Editing a minibinder against a Micrococcales thioredoxin family protein

The target is a thioredoxin family protein from Micrococcales, possibly a single domain of it.

Target sequence: MKVQLVRIADCPNSSVAFDRLTSALSTLGHEEVPVDDILVETPDQIPAAGYSGSPTILVDDRDLFPTDERTDQLSCRLYATPDGPAGVPTGAQIEDALRSRLG

Starting binder: SVKERLKEVADKVYDELVEALDELEEEGKISPENKEGIRKAFKLARKLLVKQFEREGVRKAVENYLENARREAKRLGADIDFDEYEEEFEEIEN

Co-folded model of the target and the binder:
Amino acid sequence: MKVQLVRIADCPNSSVAFDRLTSALSTLGHEEVPVDDILVETPDQIPAAGYSGSPTILVDDRDLFPTDERTDQLSCRLYATPDGPAGVPTGAQIEDALRSRLG
Amino acid sequence: SVKERLKEVADKVYDELVEALDELEEEGKISPENKEGIRKAFKLARKLLVKQFEREGVRKAVENYLENARREAKRLGADIDFDEYEEEFEEIEN
Repeated sequence: MKVQLVRIADCPNSSVAFDRLTSALSTLGHEEVPVDDILVETPDQIPAAGYSGSPTILVDDRDLFPTDERTDQLSCRLYATPDGPAGVPTGAQIEDALRSRLG
Repeated sequence: SVKERLKEVADKVYDELVEALDELEEEGKISPENKEGIRKAFKLARKLLVKQFEREGVRKAVENYLENARREAKRLGADIDFDEYEEEFEEIEN
């Protein structure tokens, strides 16, 4: 299993995504899976597949939260959460998404 | 200047997006923490518009800025007349 976090450092809460992702992996018994934290500064640094804005979480080269609103440019992404719109998914959302992907 | 006019139109879009955030907060539909984070993301989008203008010209920069702004408005449930702003940006391009 390959896990990547694609983010722009200046996007708010992008470091919170890293903490939530690593915590979710640990809860699911995958604490030994490294998270490849990819900080992009130019569009040419964006991985070829799966990116839809910062932060995007990729599991085996596929967006953990698929969307039809793709982009090839530097932009911050919004997620729908139980607490309203946010720049990052909740820890529970990440855990549930990982469980479904692995299940 | 072209850069200054770009910033002026982008400020109008920014103000509408922030107003949408303010309304969500007043209705209890977004936390203050999430609102502040998203507001900062809108400021970054304005900065990226200017940077892309300087690197790739006005047409590409405006296209990408508006595409992002439409996505943001949709995610916020905001009803913003982007055709109006697209026309204002096109006047700058000419």

Every structure and effect described here is a computed prediction that no measurement has verified.

Round 1. The edits are Ile30→Tyr + Arg55→Leu. The binder's Ile30, in a loop, rests on target Pro85, while Arg55 in helix 2 only grazes target Pro43. The pair is predicted to be strongly affinity-reducing. No reliable binding pose emerges, so there are no new contacts to read. Tyrosine may be too bulky beside Pro85, but either edit could be responsible. The starting design remains the running best.

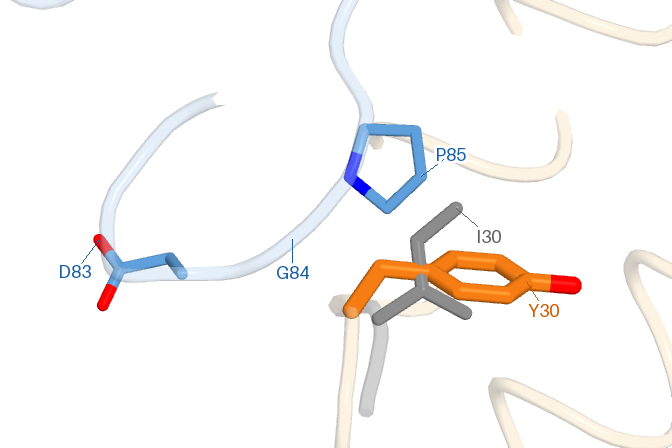
Binder Ile30→Tyr near target Asp83, Gly84 and Pro85, with the old side chain gray, the new one orange and the target's residues blue. These views use one predicted model apiece and draw its polar contacts as dashes; the text counts only contacts that most of the models share.

Round 2. Ala41→Arg replaces a small helix 2 side chain that sits against target Pro12 and Cys76. Predicted binding goes down sharply, and the edit is dropped. The model again cannot place the binder with confidence. A long, charged side chain probably suits this close, largely nonpolar spot poorly.

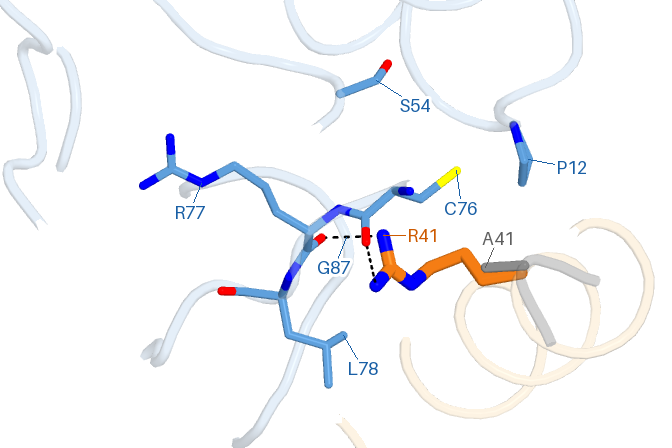
Binder Ala41→Arg with target Pro12, Ser54, Cys76, Arg77, Leu78 and Gly87.

Round 3. Ile38→Val + Leu44→Phe both fall in helix 2. Ile38 touches target Leu78, Pro85 and Ala86, and Leu44 touches target Asp10 and Cys11. If tested, the pair should come out ahead, and it becomes the running best. Val38 gives up Pro85, while Phe44 extends its reach to target Ile8, Pro12 and Cys76. Binder Ser31 and Asn34 gain hydrogen bonds to the target loop at Thr81 and Asp83, though binder Ala41 leaves Pro12 and binder Asn64 loses its bond to target Gln73. Helix 2 may be seating better, but neither edit can be credited alone.

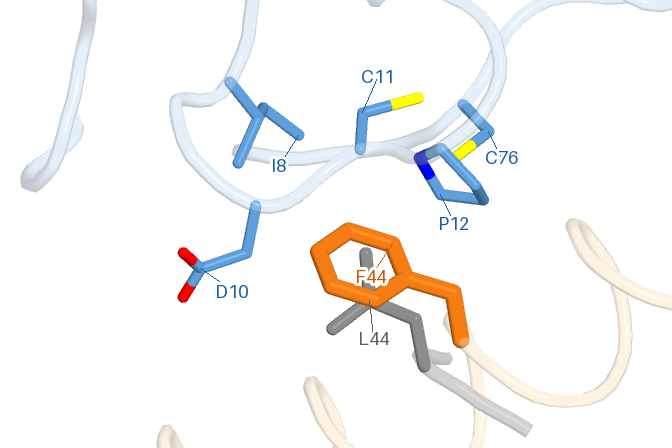
Binder Leu44→Phe with target Ile8, Asp10, Cys11, Pro12 and Cys76.

Round 4. In Ser31→His + Ala41→Phe, the old loop serine makes a backbone-to-backbone hydrogen bond with target Asp83, and the alanine touches target Cys76. Carrying both edits, the binder is predicted to bind worse than the running best, so neither stays. His31 keeps the bond and leans on Asp83, and Phe41 adds target Leu78. The extra contacts do not explain the loss, although a rigid ring may be awkward at position 41.

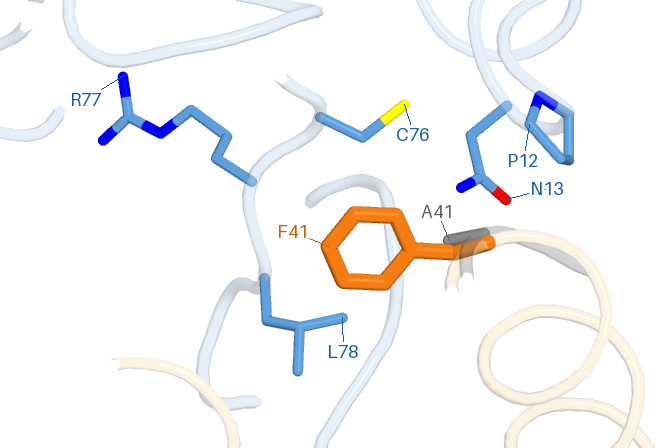
Binder Ala41→Phe with target Pro12, Asn13, Cys76, Arg77 and Leu78.

Round 5. Ser31→Asn + Ala41→Met revisits the same residues, which meet target Asp83 and Cys76 respectively. The pair is predicted to be roughly affinity-neutral and is not kept. Asn31 preserves the backbone bond and packs against Asp83, while Met41 spreads over target Cys76, Arg77, Leu78 and Gly87. A flexible, uncharged chain seems to fit at 41, with no evident benefit.

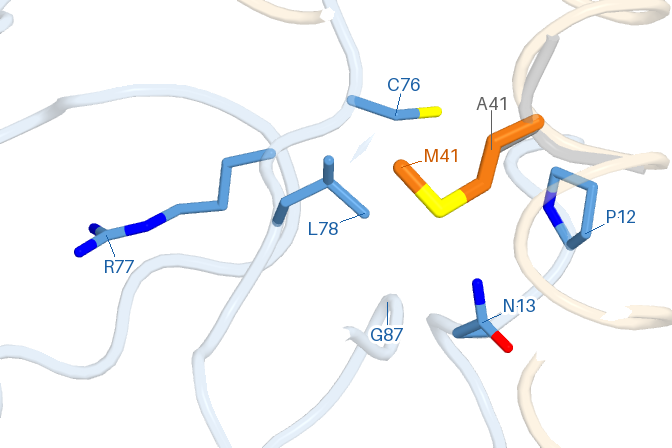
Binder Ala41→Met with target Pro12, Asn13, Cys76, Arg77, Leu78 and Gly87.

Round 6. The edits are Gln52→Asp + Glu72→Lys. Gln52 in helix 2 hydrogen-bonds to target Gln73, and Glu72 in helix 3 lies against target Leu78. Predicted binding goes up, and both edits join the running best. Asp52 only brushes Gln73, while Lys72 keeps Leu78 and donates a hydrogen bond to the target's Cys76 backbone. Binder Arg71 gains a bond to the backbone of target Glu69, binder Lys74 loses its salt bridge to that residue, and binder Arg75 leaves Leu78. These trades do not reveal which edit helps.

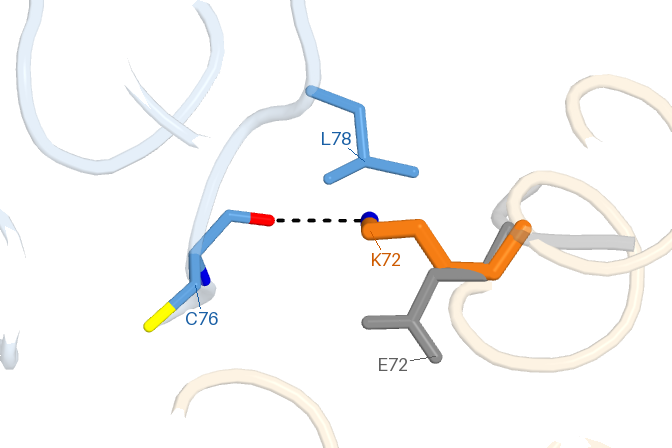
Binder Glu72→Lys with target Cys76 and Leu78.

Round 7. Ile30→Val + Arg55→Glu alters an isoleucine that now covers target Gly84 and Pro85, and an arginine that skims target Glu41, Thr42, Pro43 and Leu74. In a test, this variant should come out about level with the running best, which stands. Val30 holds only Pro85, and Glu55 has no lasting contact. Tolerance of a charge reversal suggests that position 55 contributes little.

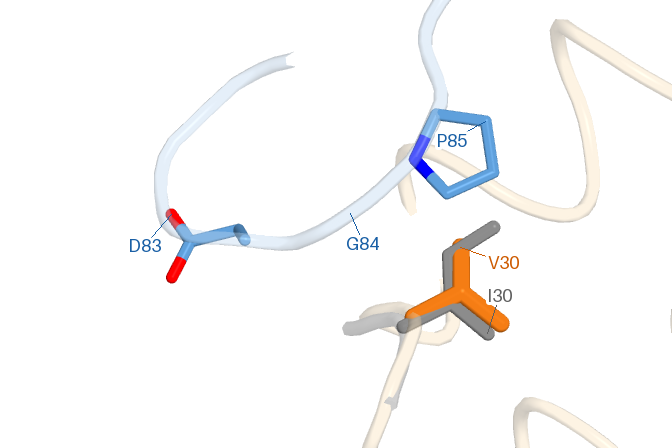
Binder Ile30→Val with target Asp83, Gly84 and Pro85.

Round 8. Arg55→Lys + Leu76→Phe changes that same peripheral arginine and a helix 3 leucine resting on target Pro85. With these edits, the binder is expected to bind worse than the running best, and they are discarded. Lys55 makes no persistent contact, and Phe76 hardly reaches Pro85. Since Arg55 appears dispensable, a poor fit of the ring at binder position 76 is the likelier cause.

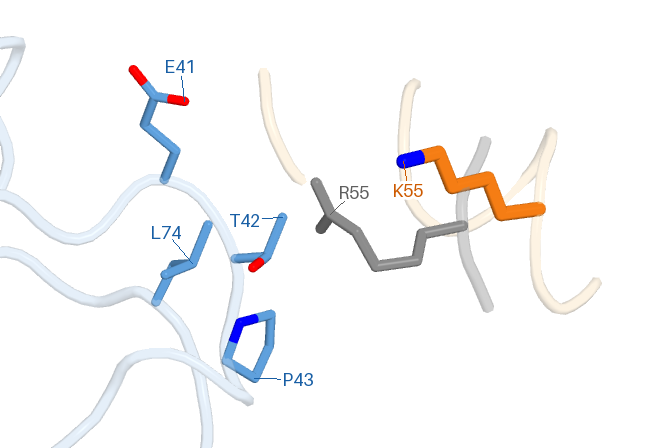
Binder Arg55→Lys with target Glu41, Thr42, Pro43 and Leu74.

Round 9. Next comes Ser31→Arg + Asn34→Gln. Ser31 has its backbone bond to target Asp83. Asn34, in helix 2, hydrogen-bonds to target Thr81 and the backbones of Asp83 and Gly84, and touches Ala86. The pair is predicted to be strongly affinity-reducing and is dropped. The binder shifts position, and neither new residue holds on to the target. Glutamine's extra carbon may put the amide out of register with the loop, though Arg31 could share the blame.

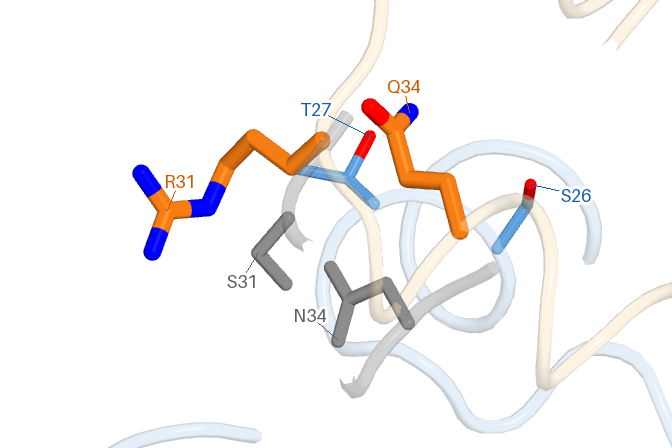
Binder Asn34→Gln + Ser31→Arg with target Ser26 and Thr27, the old binder laid onto the new pose.

Round 10. Asn34→Lys + Arg55→His replaces the same loop-binding asparagine and the lightly engaged arginine. Predicted binding falls steeply, leaving the running best unchanged. No dependable pose is found. Lysine is longer than asparagine and its side chain cannot accept hydrogen bonds, so together with round 9 this points to Asn34 as an anchor, without isolating it.

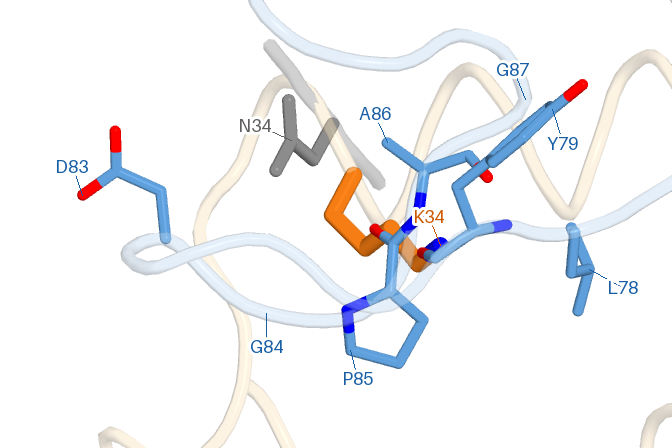
Binder Asn34→Lys with target Leu78, Tyr79 and Asp83 through Gly87, the variant laid onto the earlier design's pose.

Round 11. In Ile30→Val + Lys40→Leu, the isoleucine covers target Gly84 and Pro85, and the helix 2 lysine lies on target Pro12. If tested, the pair should finish far behind the running best, so it is set aside. Val30 keeps Pro85 and Leu40 keeps Pro12. The changes elsewhere largely repeat round 7, except that binder Leu76 also loses Pro85. Val30 is tolerated in that round, so suspicion falls on Leu40, but the contacts do not account for so large a drop.

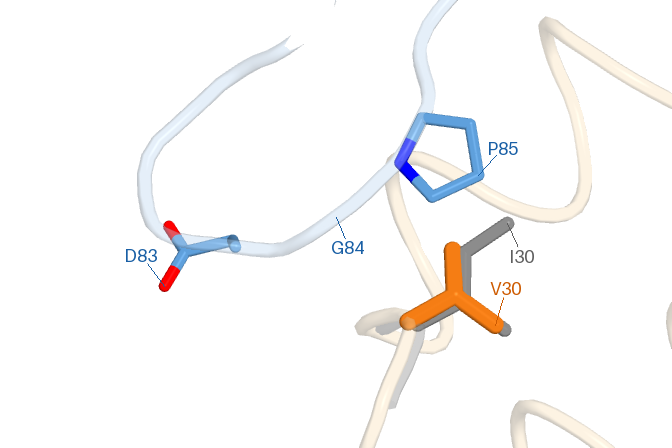
Binder Ile30→Val with target Asp83, Gly84 and Pro85.

Round 12. Lys72→Asp replaces the lysine that bonds to the target's Cys76 backbone and touches Leu78. Carrying it, the binder is predicted to bind much like the running best, and Lys72 stays. Asp72 loses the bond but keeps Leu78, while binder Leu24 and Arg75 pick up target Pro85 and Leu78 respectively. Neither that bond nor a positive charge seems essential here, which cautions against crediting them for round 6.

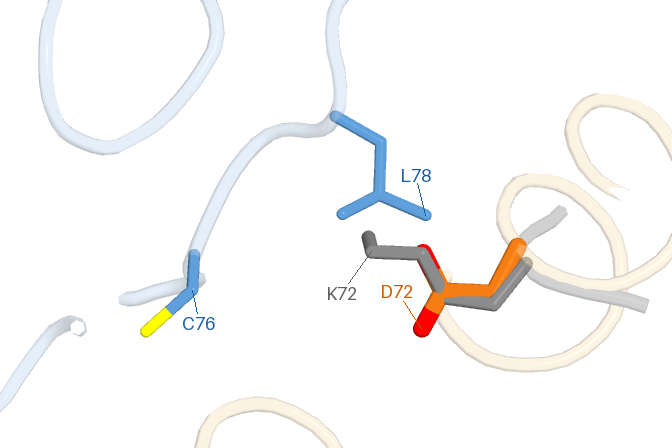
Binder Lys72→Asp with target Cys76 and Leu78.

Round 13. Lys72→Asp + Arg75→Met repeats that edit and also replaces a helix 3 arginine salt-bridged to target Glu69. The pair is predicted to be about affinity-neutral and is not adopted. Asp72 again keeps Leu78, and Met75 lies across target Leu78, Tyr79, Ala80 and Pro85. Comparison with round 12 suggests that this nonpolar packing roughly makes up for the lost salt bridge.

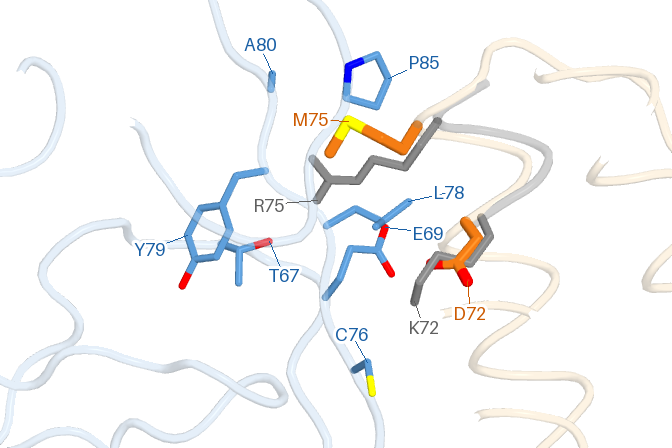
Binder Arg75→Met + Lys72→Asp with target Thr67, Glu69, Cys76, Leu78, Tyr79, Ala80 and Pro85.

Round 14. Asn68→Ile + Arg75→Leu changes two helix 3 residues, one just grazing target Ser75 and Cys76, the other paired with target Glu69. Predicted binding goes down, and neither edit is retained. Ile68 packs against Ser75, Leu75 reaches only Leu78, and binder Asn34 loses its bonds to target Thr81 and Gly84. Leucine may cover too little surface to repay the salt bridge, though Ile68 could also be at fault.

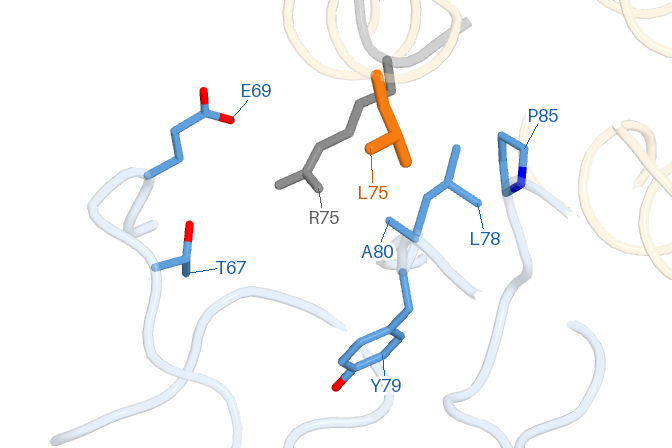
Binder Arg75→Leu with target Thr67, Glu69, Leu78, Tyr79, Ala80 and Pro85.

Round 15. Phe44→Gln replaces the ring that touches target Ile8, Asp10, Cys11, Pro12 and Cys76. In a test it should come out ahead, and it becomes the running best. Gln44 keeps only Cys76 from that patch but hydrogen-bonds to the backbones of target Leu74 and Cys76. Binder Arg75 also gains a bond to the target's Leu78 backbone, and binder Leu24 and Val38 settle on Pro85. Satisfying the target's backbone groups appears to be worth more here than broad nonpolar coverage.

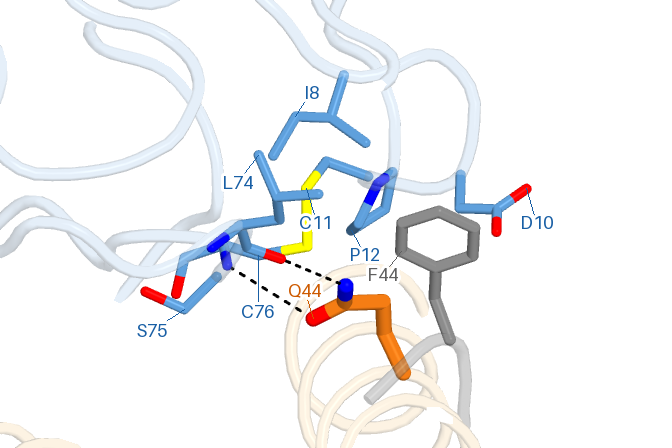
Binder Phe44→Gln with target Ile8, Asp10, Cys11, Pro12, Leu74, Ser75 and Cys76.

Round 16. The edits are Ala41→Arg + Arg75→Met. Ala41 now touches target Pro12, and Arg75 packs against target Leu78 and bonds to its backbone. With both edits, the binder is predicted to bind far worse than the running best, and they are dropped. Arg41 bonds to the backbones of target Pro12, Ser54 and Gly87, and Met75 covers the same patch as in round 13. Binder Gln44, however, trades its Leu74 and Cys76 bonds for contacts with Asp10 and Pro12. Given rounds 2 and 13, Arg41 is the likely cause, perhaps by forcing helix 2 out of place.

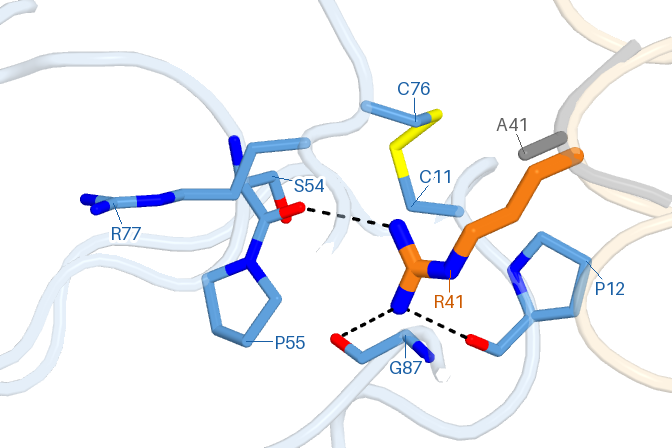
Binder Ala41→Arg with target Cys11, Pro12, Ser54, Pro55, Cys76, Arg77 and Gly87.

The best design overall comes from round 15 and carries Ile38→Val + Leu44→Gln + Gln52→Asp + Glu72→Lys. It is predicted to bind far better than the start, with a confidently modelled interface.

Final binder: SVKERLKEVADKVYDELVEALDELEEEGKISPENKEGVRKAFKQARKLLVKDFEREGVRKAVENYLENARRKAKRLGADIDFDEYEEEFEEIEN

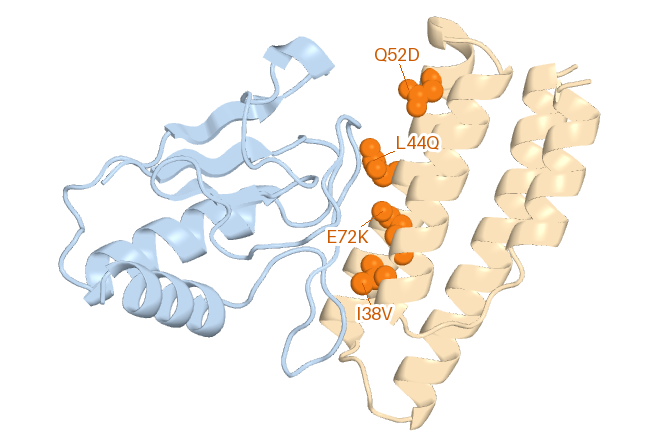
The whole final complex, target pale blue and binder pale orange, with side chains that differ from the start as orange spheres.

Against this target, the predictions favor nonpolar packing on its loops, combined with hydrogen bonds to their backbone. Target Leu78, Pro85 and Ala86 suit aliphatic side chains, supplied by binder Leu24, Ile30, Val38 and Leu76. Target Thr81, Asp83 and Gly84 suit the short amide of binder Asn34, backed by the Ser31 backbone. The clearest single-edit gain is Gln44, whose amide reaches the backbone of target Leu74 and Cys76. Beside target Pro12, the predictions favor keeping binder Lys40 and a small Ala41. In the final model, binder Lys47 and Lys74 add salt bridges to target Asp10 and Glu69.

Binder positions 55 and 72 appear tolerant of charge reversal, and 75 accepts arginine or methionine. The predictions argue most firmly against arginine at 41. On the weaker evidence of paired edits, they also disfavor longer side chains at 34, leucine at 40 or 75, and aromatic rings at 30, 41 and 76.